Shaping a nanobody around a tryptophan

A tryptophan on a helix, with its broad, flat ring, is the landmark of this site on a JAB domain-containing protein from Anaerolinea. The binder is a nanobody, and a script chooses its swaps, applying each set to the best design so far, the incumbent. Nothing here is measured: structures and outcomes alike come from a prediction model.

Target sequence: MRFPEDMVEQILNHMQGNLQEERCGLIGGVNGEAHLFLPITNILHSPTRFRMDASEQWQAFQTFEAQGLELMAIVHSHPNGPSVPSPTDLAEFAYPGVLYLIAAPTAEGWQLRGFWLDEGQIREEGLEISRNASS

Starting nanobody: QVQLQESGGGLVQAGGSLRLSCAASGISIRGNFMAWYRQTPGKQRERIAIIDVGGYAAYVDSVKGRFTISRDDAKNTMYLQMNSLIPEDTAVYYCNLLAFIRGRMKQFWGRGTQVTVSS

Structure prediction before any mutation:
């Protein structure tokens, strides 16, 4: 699963925009390569749970379709850690077969980690971060 | 072949209520987003309510508090309960389904049902 460096920076900047709540978004891609990050409002405004706004999700899916992209990943923040999916994340996931990204602080700054969630099990996916695609 | 069929439209007095149904065939609504649109003559279709895969709903301001979208995945049917109707709600109402098919999003539309609210 490959992510442009500037997209990772965009994601982490968005996730740090309010440390009093989990923040979230959707990633469109094709052939395991991320092409578009769309931030989505967390309607719960909670530091420990998120629920993406349904209208914004709908618009994001239409944008992905218009650009020939698939839903590749869901991303949200854990502003107080840990950098892995929580029991709540496992219980409340809505899109099986989609990569889950967690953005969380570490001693070396905010970092992004990816996971597959399957029937209560977690498998970490190593993220390949690449130099920005040329226009 | 995927088909969406709206029903429950008709003529109603202002202040009254209607319940619209959208029955799906050829596809399961489970795991898919569903929406209601409406259209008055000469205007573009407006999405007025949406319900996600987990049952969370969102509404435009003009119907919020009066309309309720719901889904019954076992009956493969979506509903719109419309209360406190006003003449401005007069429109053709369309069912919309947004499906994930092999990672791609595809939309399906019903043929529409007329709702007419008289003063």
């Amino acid at each position: 699963m490959r992510f442009p460096e500037d997209m990772v920076e965009q994601i982490l900047n968005h996730m740090q925009g309010n440390l009093q709540e989990e923040r979230c978004g959707l990633i469109g891609g094709v052939n395991g390569e991320a092409h578009l990050f769309l931030p989505i409002t967390n309607i719960l405004h909670s530091p420990t749970r998120f629920r993406m706004d349904a209208s914004e999700q709908w618009q994001a899916f239409q944008t992905f379709e218009a650009q020939g992209l698939e839903l590749m990943a869901i991303v949200h923040s854990h502003p107080n850690g840990p950098s892995v999916p929580s029991p709540t994340d496992l219980a409340e996931f809505a899109y099986p077969g989609v990569l889950y990204l967690i953005a969380a602080p570490t001693a070396e700054g905010w970092q992004l980690r990816g996971f597959w969630l399957d029937e209560g099990q977690i498998r970490e996916e190593g993220l390949e971060i690449s130099r920005n695609a040329s226009s | 072949q995927v088909q969406l069929q709206e029903s429950g439209g008709g003529l109603v007095q202002a202040g009254g209520s209607l319940r619209l149904s959208c029955a799906a065939s050829g596809i399961s609504i489970r795991g898919n987003f569903m929406a209601w649109y409406r259209q008055t003559p000469g205007k573009q279709r407006e999405r007025i309510a949406i319900i996600d895969v987990g049952g969370y709903a969102a509404y435009v301001d003009s119907v919020k508090g009066r309309f309720t979208i719901s889904r019954d995945d076992a009956k493969n049917t979506m509903y719109l309960q419309m209360n406190s109707l006003i003449p401005e709600d007069t429109a053709v109402y369309y069912c919309n389904l947004l499906a994930f098919i092999r990672g791609r999003m595809k939309q399906f539309w019903g043929r529409g049902t007329q709702v007419t609210v008289s003063s």

Numbering runs sequentially along each chain, without an antibody scheme. Swapped positions always belong to the binder.

1. The first design swaps I to F at position 50 in CDR2, plus F to N at 100 and M to R at 105 in CDR3. Predicted binding drops sharply. The old side chains cover a hydrophobic stretch of the target: I50 meets A54 and W58, F100 meets F61, L71 and Y95, and M105 meets F61. Polar replacements may suit it poorly, but the model cannot place this variant reliably.

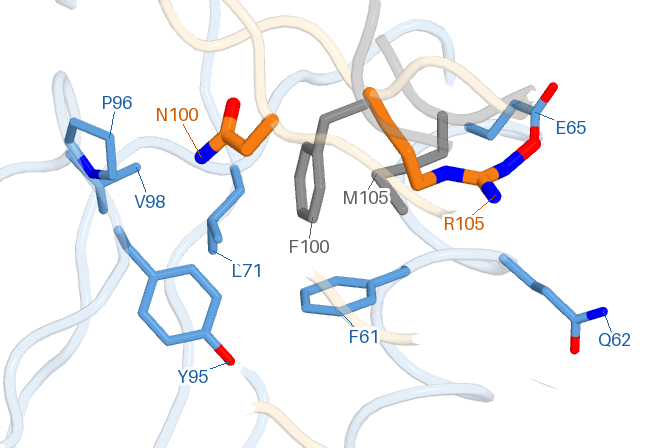
Binder swaps M105R and F100N near target F61, L71 and Y95, with old side chains gray, new ones orange and target residues blue. These views use one predicted model apiece and draw its polar contacts as dashes; the description keeps to bonds found in a majority of the models.

2. Swapping L to G at position 98 in CDR3 is predicted to boost binding, and this design becomes the incumbent. The leucine lies against target W58 and F61, whereas glycine only grazes W58. Binder M105 and Q107 now reach that tryptophan, suggesting that removing a side chain lets its neighbors settle closer.

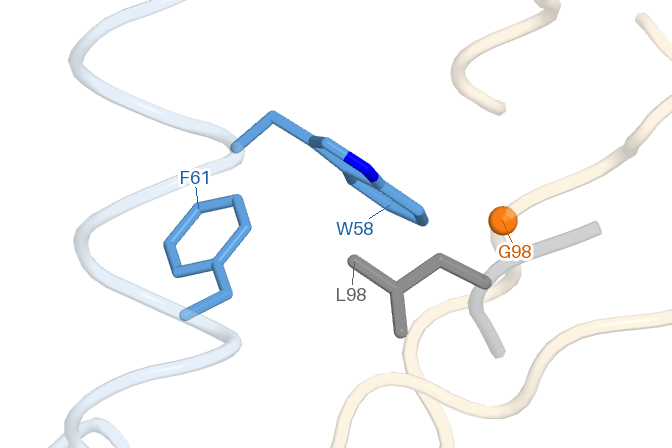
Binder L98G beside target W58 and F61.

3. With D to A at position 52 and Y to L at 56 in CDR2, and R to E at 102 in CDR3, the nanobody is far less likely to bind, by the model. In the incumbent, D52 forms a salt bridge with target R51, Y56 rests against I43 and R51, and R102 skims E70. No dependable complex emerges, though losing both partners of R51 is a plausible cause.

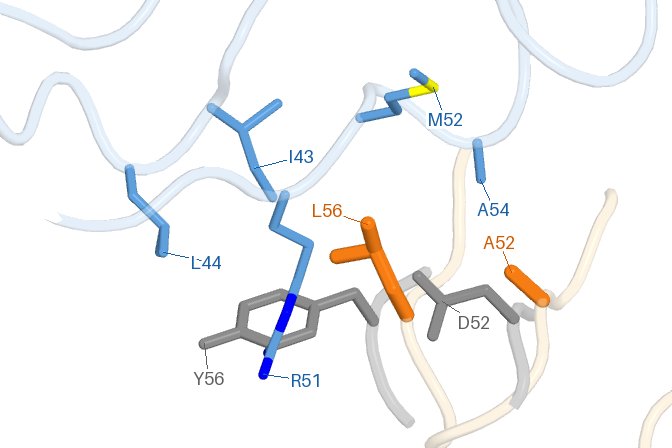
Binder Y56L and D52A near target I43 and R51.

4. Swapping G to E at position 55 in CDR2 leaves predicted binding about the same. Glycine has no lasting contact, and glutamate merely brushes target R51, apparently too loosely for the opposite charges to help. The incumbent stays.

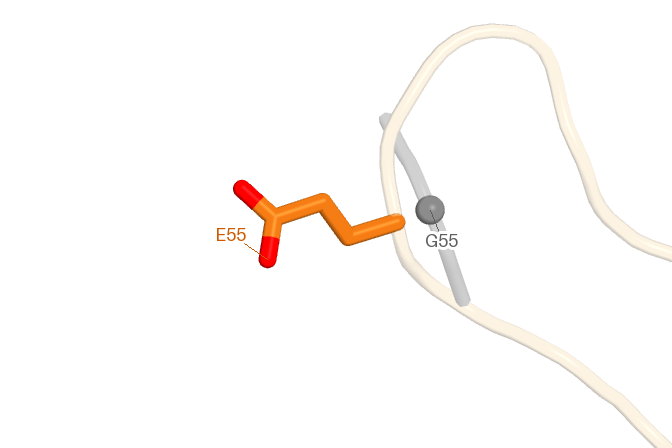
Binder G55E, with no target residue close enough to draw.

5. Next come G to D at position 54 in CDR2, with M to P at 105 and Q to E at 107 in CDR3. The model rates this design more likely to bind, and all three carry forward. Where glycine hardly reaches target R51, aspartate adds a salt bridge. Proline keeps methionine's contacts with target W58 and F61 and adds Q62 and E65, while position 107 loosens its hold on W58. Framework R47 gains a hydrogen bond to the target's S55 backbone, although CDR3 gives up contacts with E70 and L71. No single swap can claim the gain.

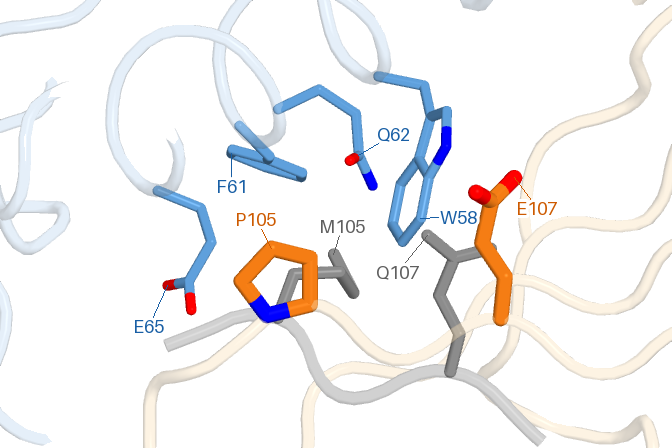
Binder M105P and Q107E beside target W58, F61, Q62 and E65.

6. Swapping F to I at position 33 in CDR1, Y to I at 56 and R to L at 104 in CDR3 is predicted to diminish binding greatly. F33 spans target A54, Q57, W58 and F61, Y56 covers I43 and R51, and R104 pairs with E65. Two rings and a salt bridge go at once, and with the new arrangement uncertain, their shares are unknown.

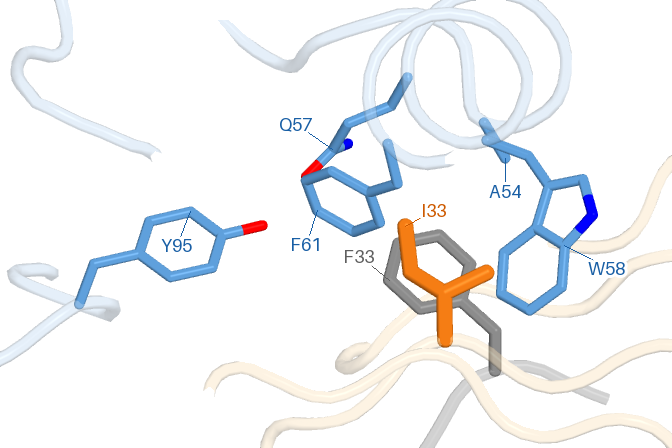
Binder F33I among target A54, Q57, W58 and F61.

7. Two CDR3 swaps, A to K at position 99 and G to R at 103, give a predicted boost and a new incumbent. Lysine, like alanine, only grazes target W58. Position 103 goes from no stable contact to lying along target E70, L71 and V98, with a salt bridge to E70 and a backbone hydrogen bond to L71. Binder R104 also regains E70. Arginine's reach and charge probably explain the gain, though it is not tested alone.

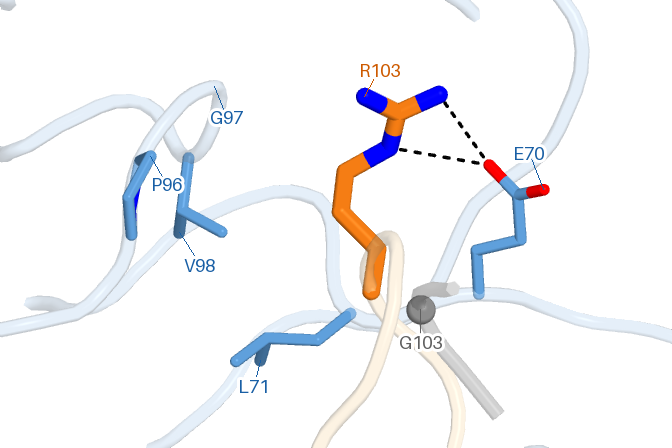
Binder G103R beside target E70, L71 and V98.

8. With F to L at position 100 and I to V at 101, both in CDR3, the design is more likely to bind, by the model, and takes over as incumbent. Leucine keeps target F61 and Y95 but lets go of L71, and neither residue at 101 makes steady contact. Binder E107 gains a hydrogen bond to target Q62, so slimmer side chains may help the loop seat itself.

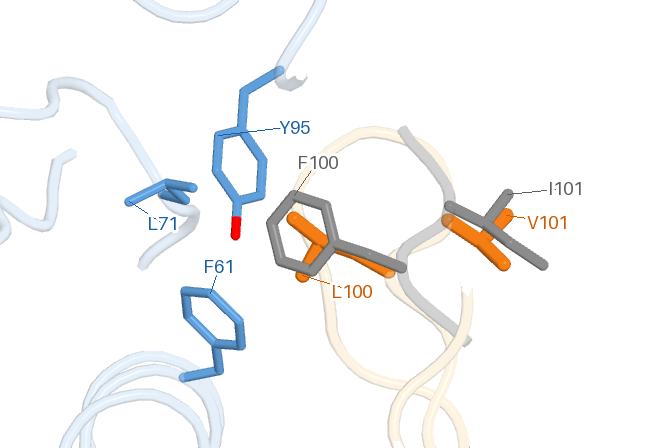
Binder F100L and I101V near target F61, L71 and Y95.

9. Swapping E to Y at position 107 is predicted to diminish binding. Tyrosine touches target W58 and Q62 but lacks glutamate's hydrogen bond to Q62, and binder P105 loses that glutamine too. A new salt bridge from binder R104 to target E70 apparently cannot compensate.

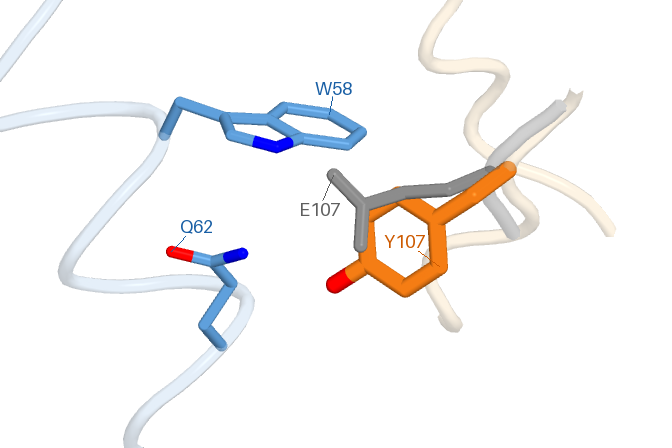
Binder E107Y beside target W58 and Q62.

10. Trying A to L at position 58 in CDR2 with K to P at 106 in CDR3 makes binding much less likely, by the model. The alanine sits lightly by target D53 and S55, and the lysine by W58. Leucine might crowd the helix, or proline distort the loop, but without a trustworthy structure these remain guesses.

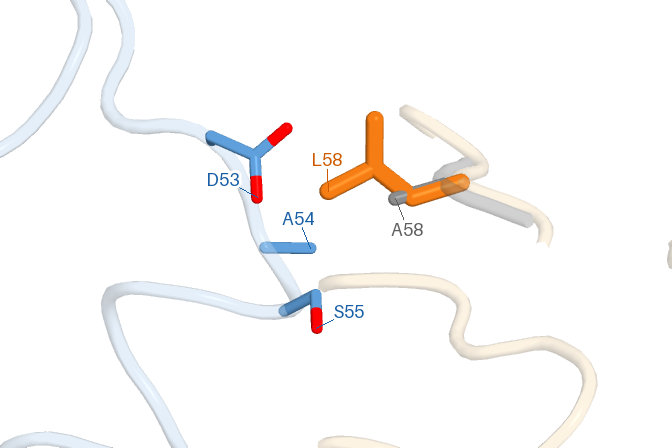
Binder A58L laid onto the earlier design's pose, near target D53, A54 and S55.

11. The pair L to I at position 100 and E to L at 107 brings a steep fall in predicted binding. Isoleucine retains target F61 and Y95, and the new leucine retains W58 but cannot hydrogen-bond to Q62. Binder P105 also slips off Q62. Those losses may matter, as may isoleucine's branching near the backbone.

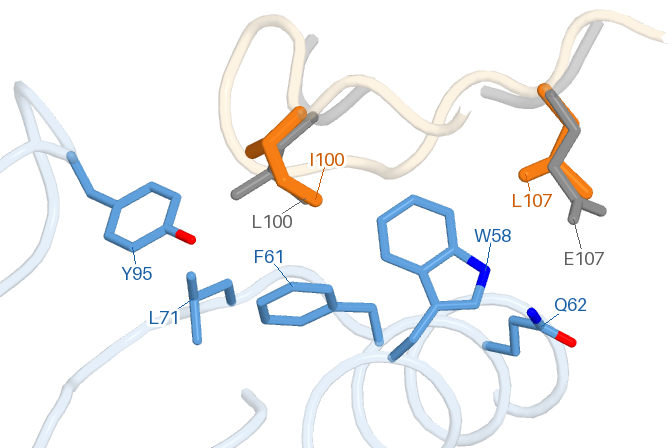
Binder L100I and E107L near target W58, F61, Q62 and Y95.

12. In CDR2, swapping I to L at position 50 and D to E at 52 is predicted to diminish binding severely. Leucine keeps target A54 but loses S55 and W58. Glutamate preserves the R51 salt bridge and adds A54, yet binder R47 and E107 lose their hydrogen bonds to S55 and Q62. Even similar side chains seem to disturb this close fit.

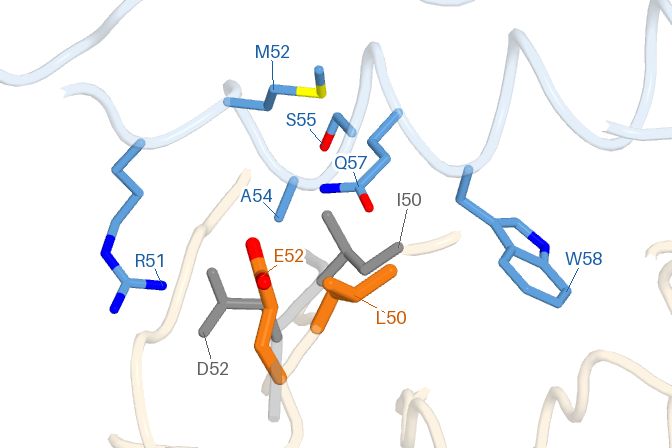
Binder D52E and I50L near target R51, A54, S55 and W58.

13. Swapping E to D at position 107 makes no appreciable difference to predicted binding, so glutamate stays. The shorter acid loses target W58 but keeps the hydrogen bond to Q62, suggesting that the polar link is the more useful contact.

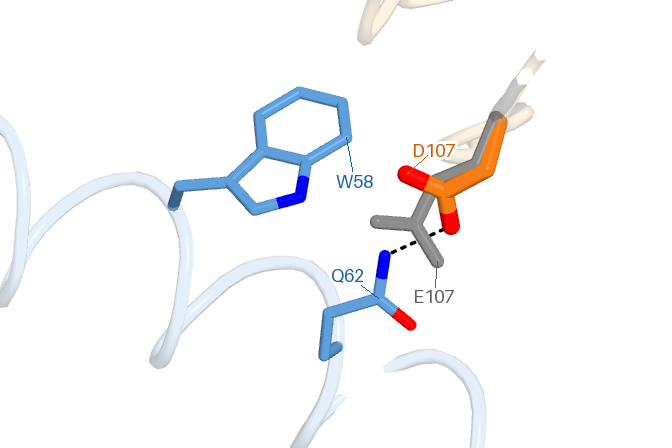
Binder E107D beside target W58 and Q62.

14. A design with F to H at position 33 and G to Y at 98 is far less likely to bind, by the model, which cannot settle on a complex. Histidine puts a more polar ring where phenylalanine meets target W58 and F61. Tyrosine may also overfill the space glycine leaves beside W58.

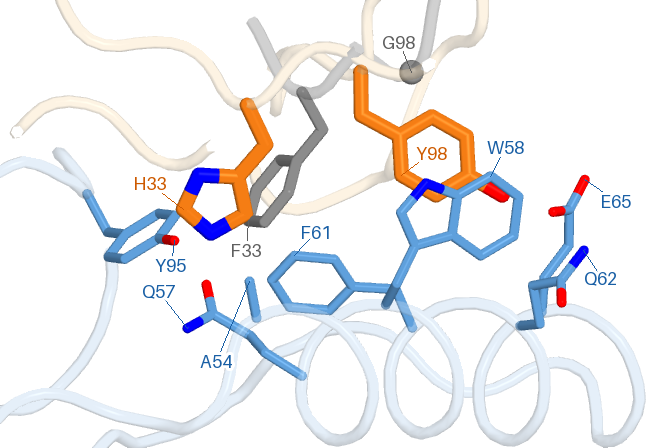
Binder F33H and G98Y near target Q57, W58 and F61.

15. Swapping F to V at position 33 and Y to G at 56 cuts predicted binding heavily. This removes the rings that face target W58 and F61 on one side and I43 and R51 on the other. The resulting placement is unreliable, but the small replacements likely cover too little surface.

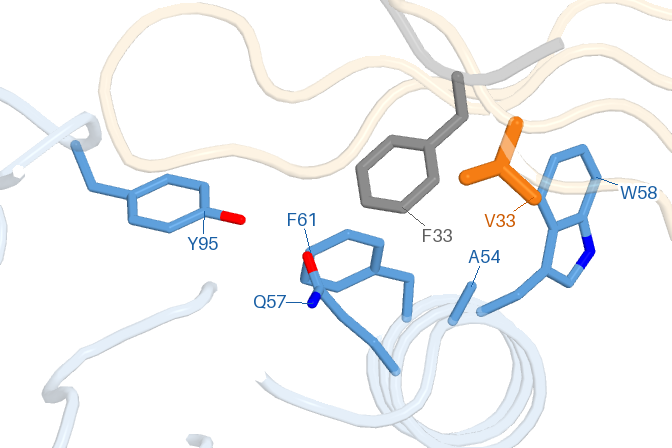
Binder F33V near target A54, Q57, W58 and F61.

16. Combining I to V at position 50, R to L at 102 and P to Y at 105 is predicted to diminish binding markedly. Valine keeps isoleucine's partners, and position 102 still only skims target E70. Tyrosine misses target E65, and binder R103 loses side-chain contact with L71. Other contacts appear, including a hydrogen bond from binder Y37 to target Q62, so the size of the drop is unexplained.

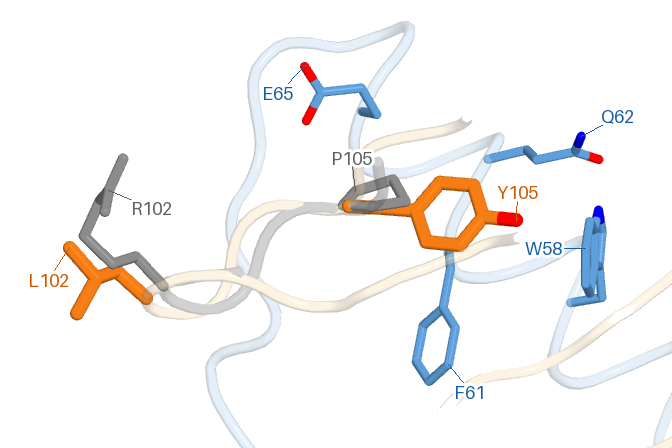
Binder P105Y and R102L, shown with target W58, F61, Q62 and E65.

17. After I to Y at position 50 and A to V at 58, the model finds binding much less likely. Tyrosine hydrogen-bonds to the target's S55 backbone, but binder R47 loses its own bond there, and position 50 no longer meets W58. Valine loses alanine's light contacts, and binder P105 and E107 lose their links to target Q62. The added bulk may shift the binder along the helix.

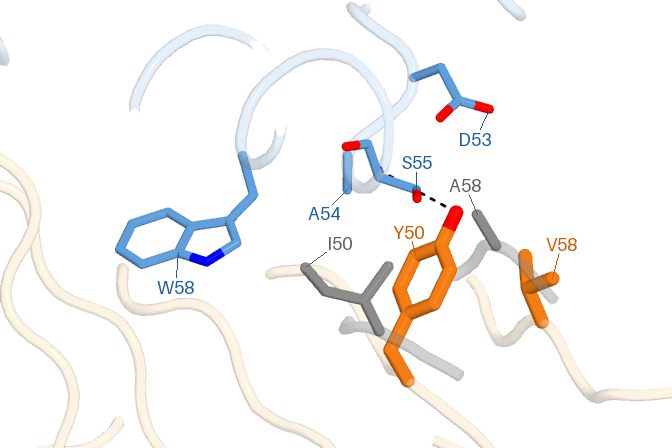
Binder I50Y and A58V near target D53, A54, S55 and W58.

18. Swapping E to F at position 107 is predicted to diminish binding. The ring reaches target W58, F61, Q62 and E65, and binder Y37 gains hydrogen bonds to W58 and Q62. However, glutamate's bond to Q62 disappears, along with binder F33's contact with F61 and R47's bond to the S55 backbone. Broader contact here seems to cost the fit elsewhere.

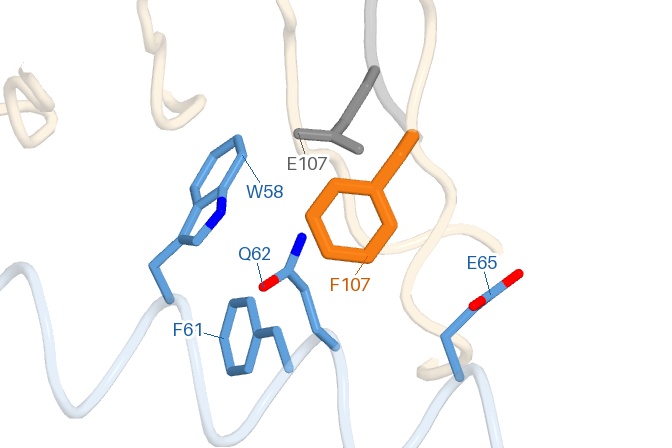
Binder E107F beside target W58, F61, Q62 and E65.

The best overall is design 8, which carries G54D, L98G, A99K, F100L, I101V, G103R, M105P and Q107E. Its modelled interface is confident, and it is predicted to bind far better than the start.

Final nanobody: QVQLQESGGGLVQAGGSLRLSCAASGISIRGNFMAWYRQTPGKQRERIAIIDVDGYAAYVDSVKGRFTISRDDAKNTMYLQMNSLIPEDTAVYYCNLGKLVRRRPKEFWGRGTQVTVSS

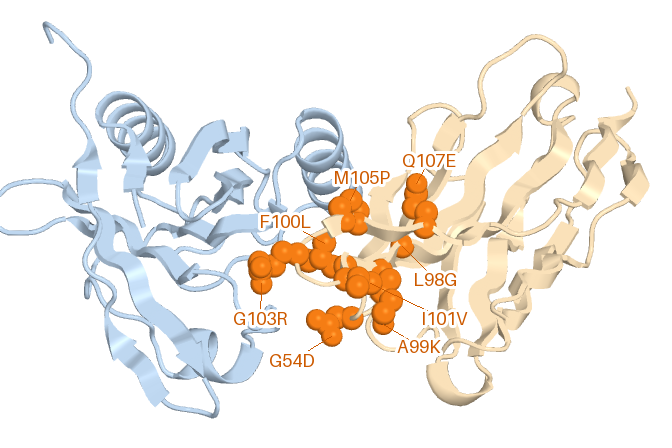
The final complex, with the target pale blue, the binder pale orange and side chains that differ from the start as orange spheres.

For this target, the predictions favor a snug hydrophobic center around W58 and F61, supplied by binder F33, I50, L100 and P105, with glycine leaving room at 98. Around it, they favor matched charges: binder D52 and D54, alongside aromatic Y56, for target R51, and binder R103 and R104 for target E70 and E65. Hydrogen bonds complete the rim, from binder R47 to target S55 and from an acid at 107 to target Q62.

The predictions discourage bulk at 98 and aromatic rings at 107. Every design that replaces F33, I50, D52, Y56 or A58 also fares far worse in the model, although those swaps always come with others, so the case for each position is less certain.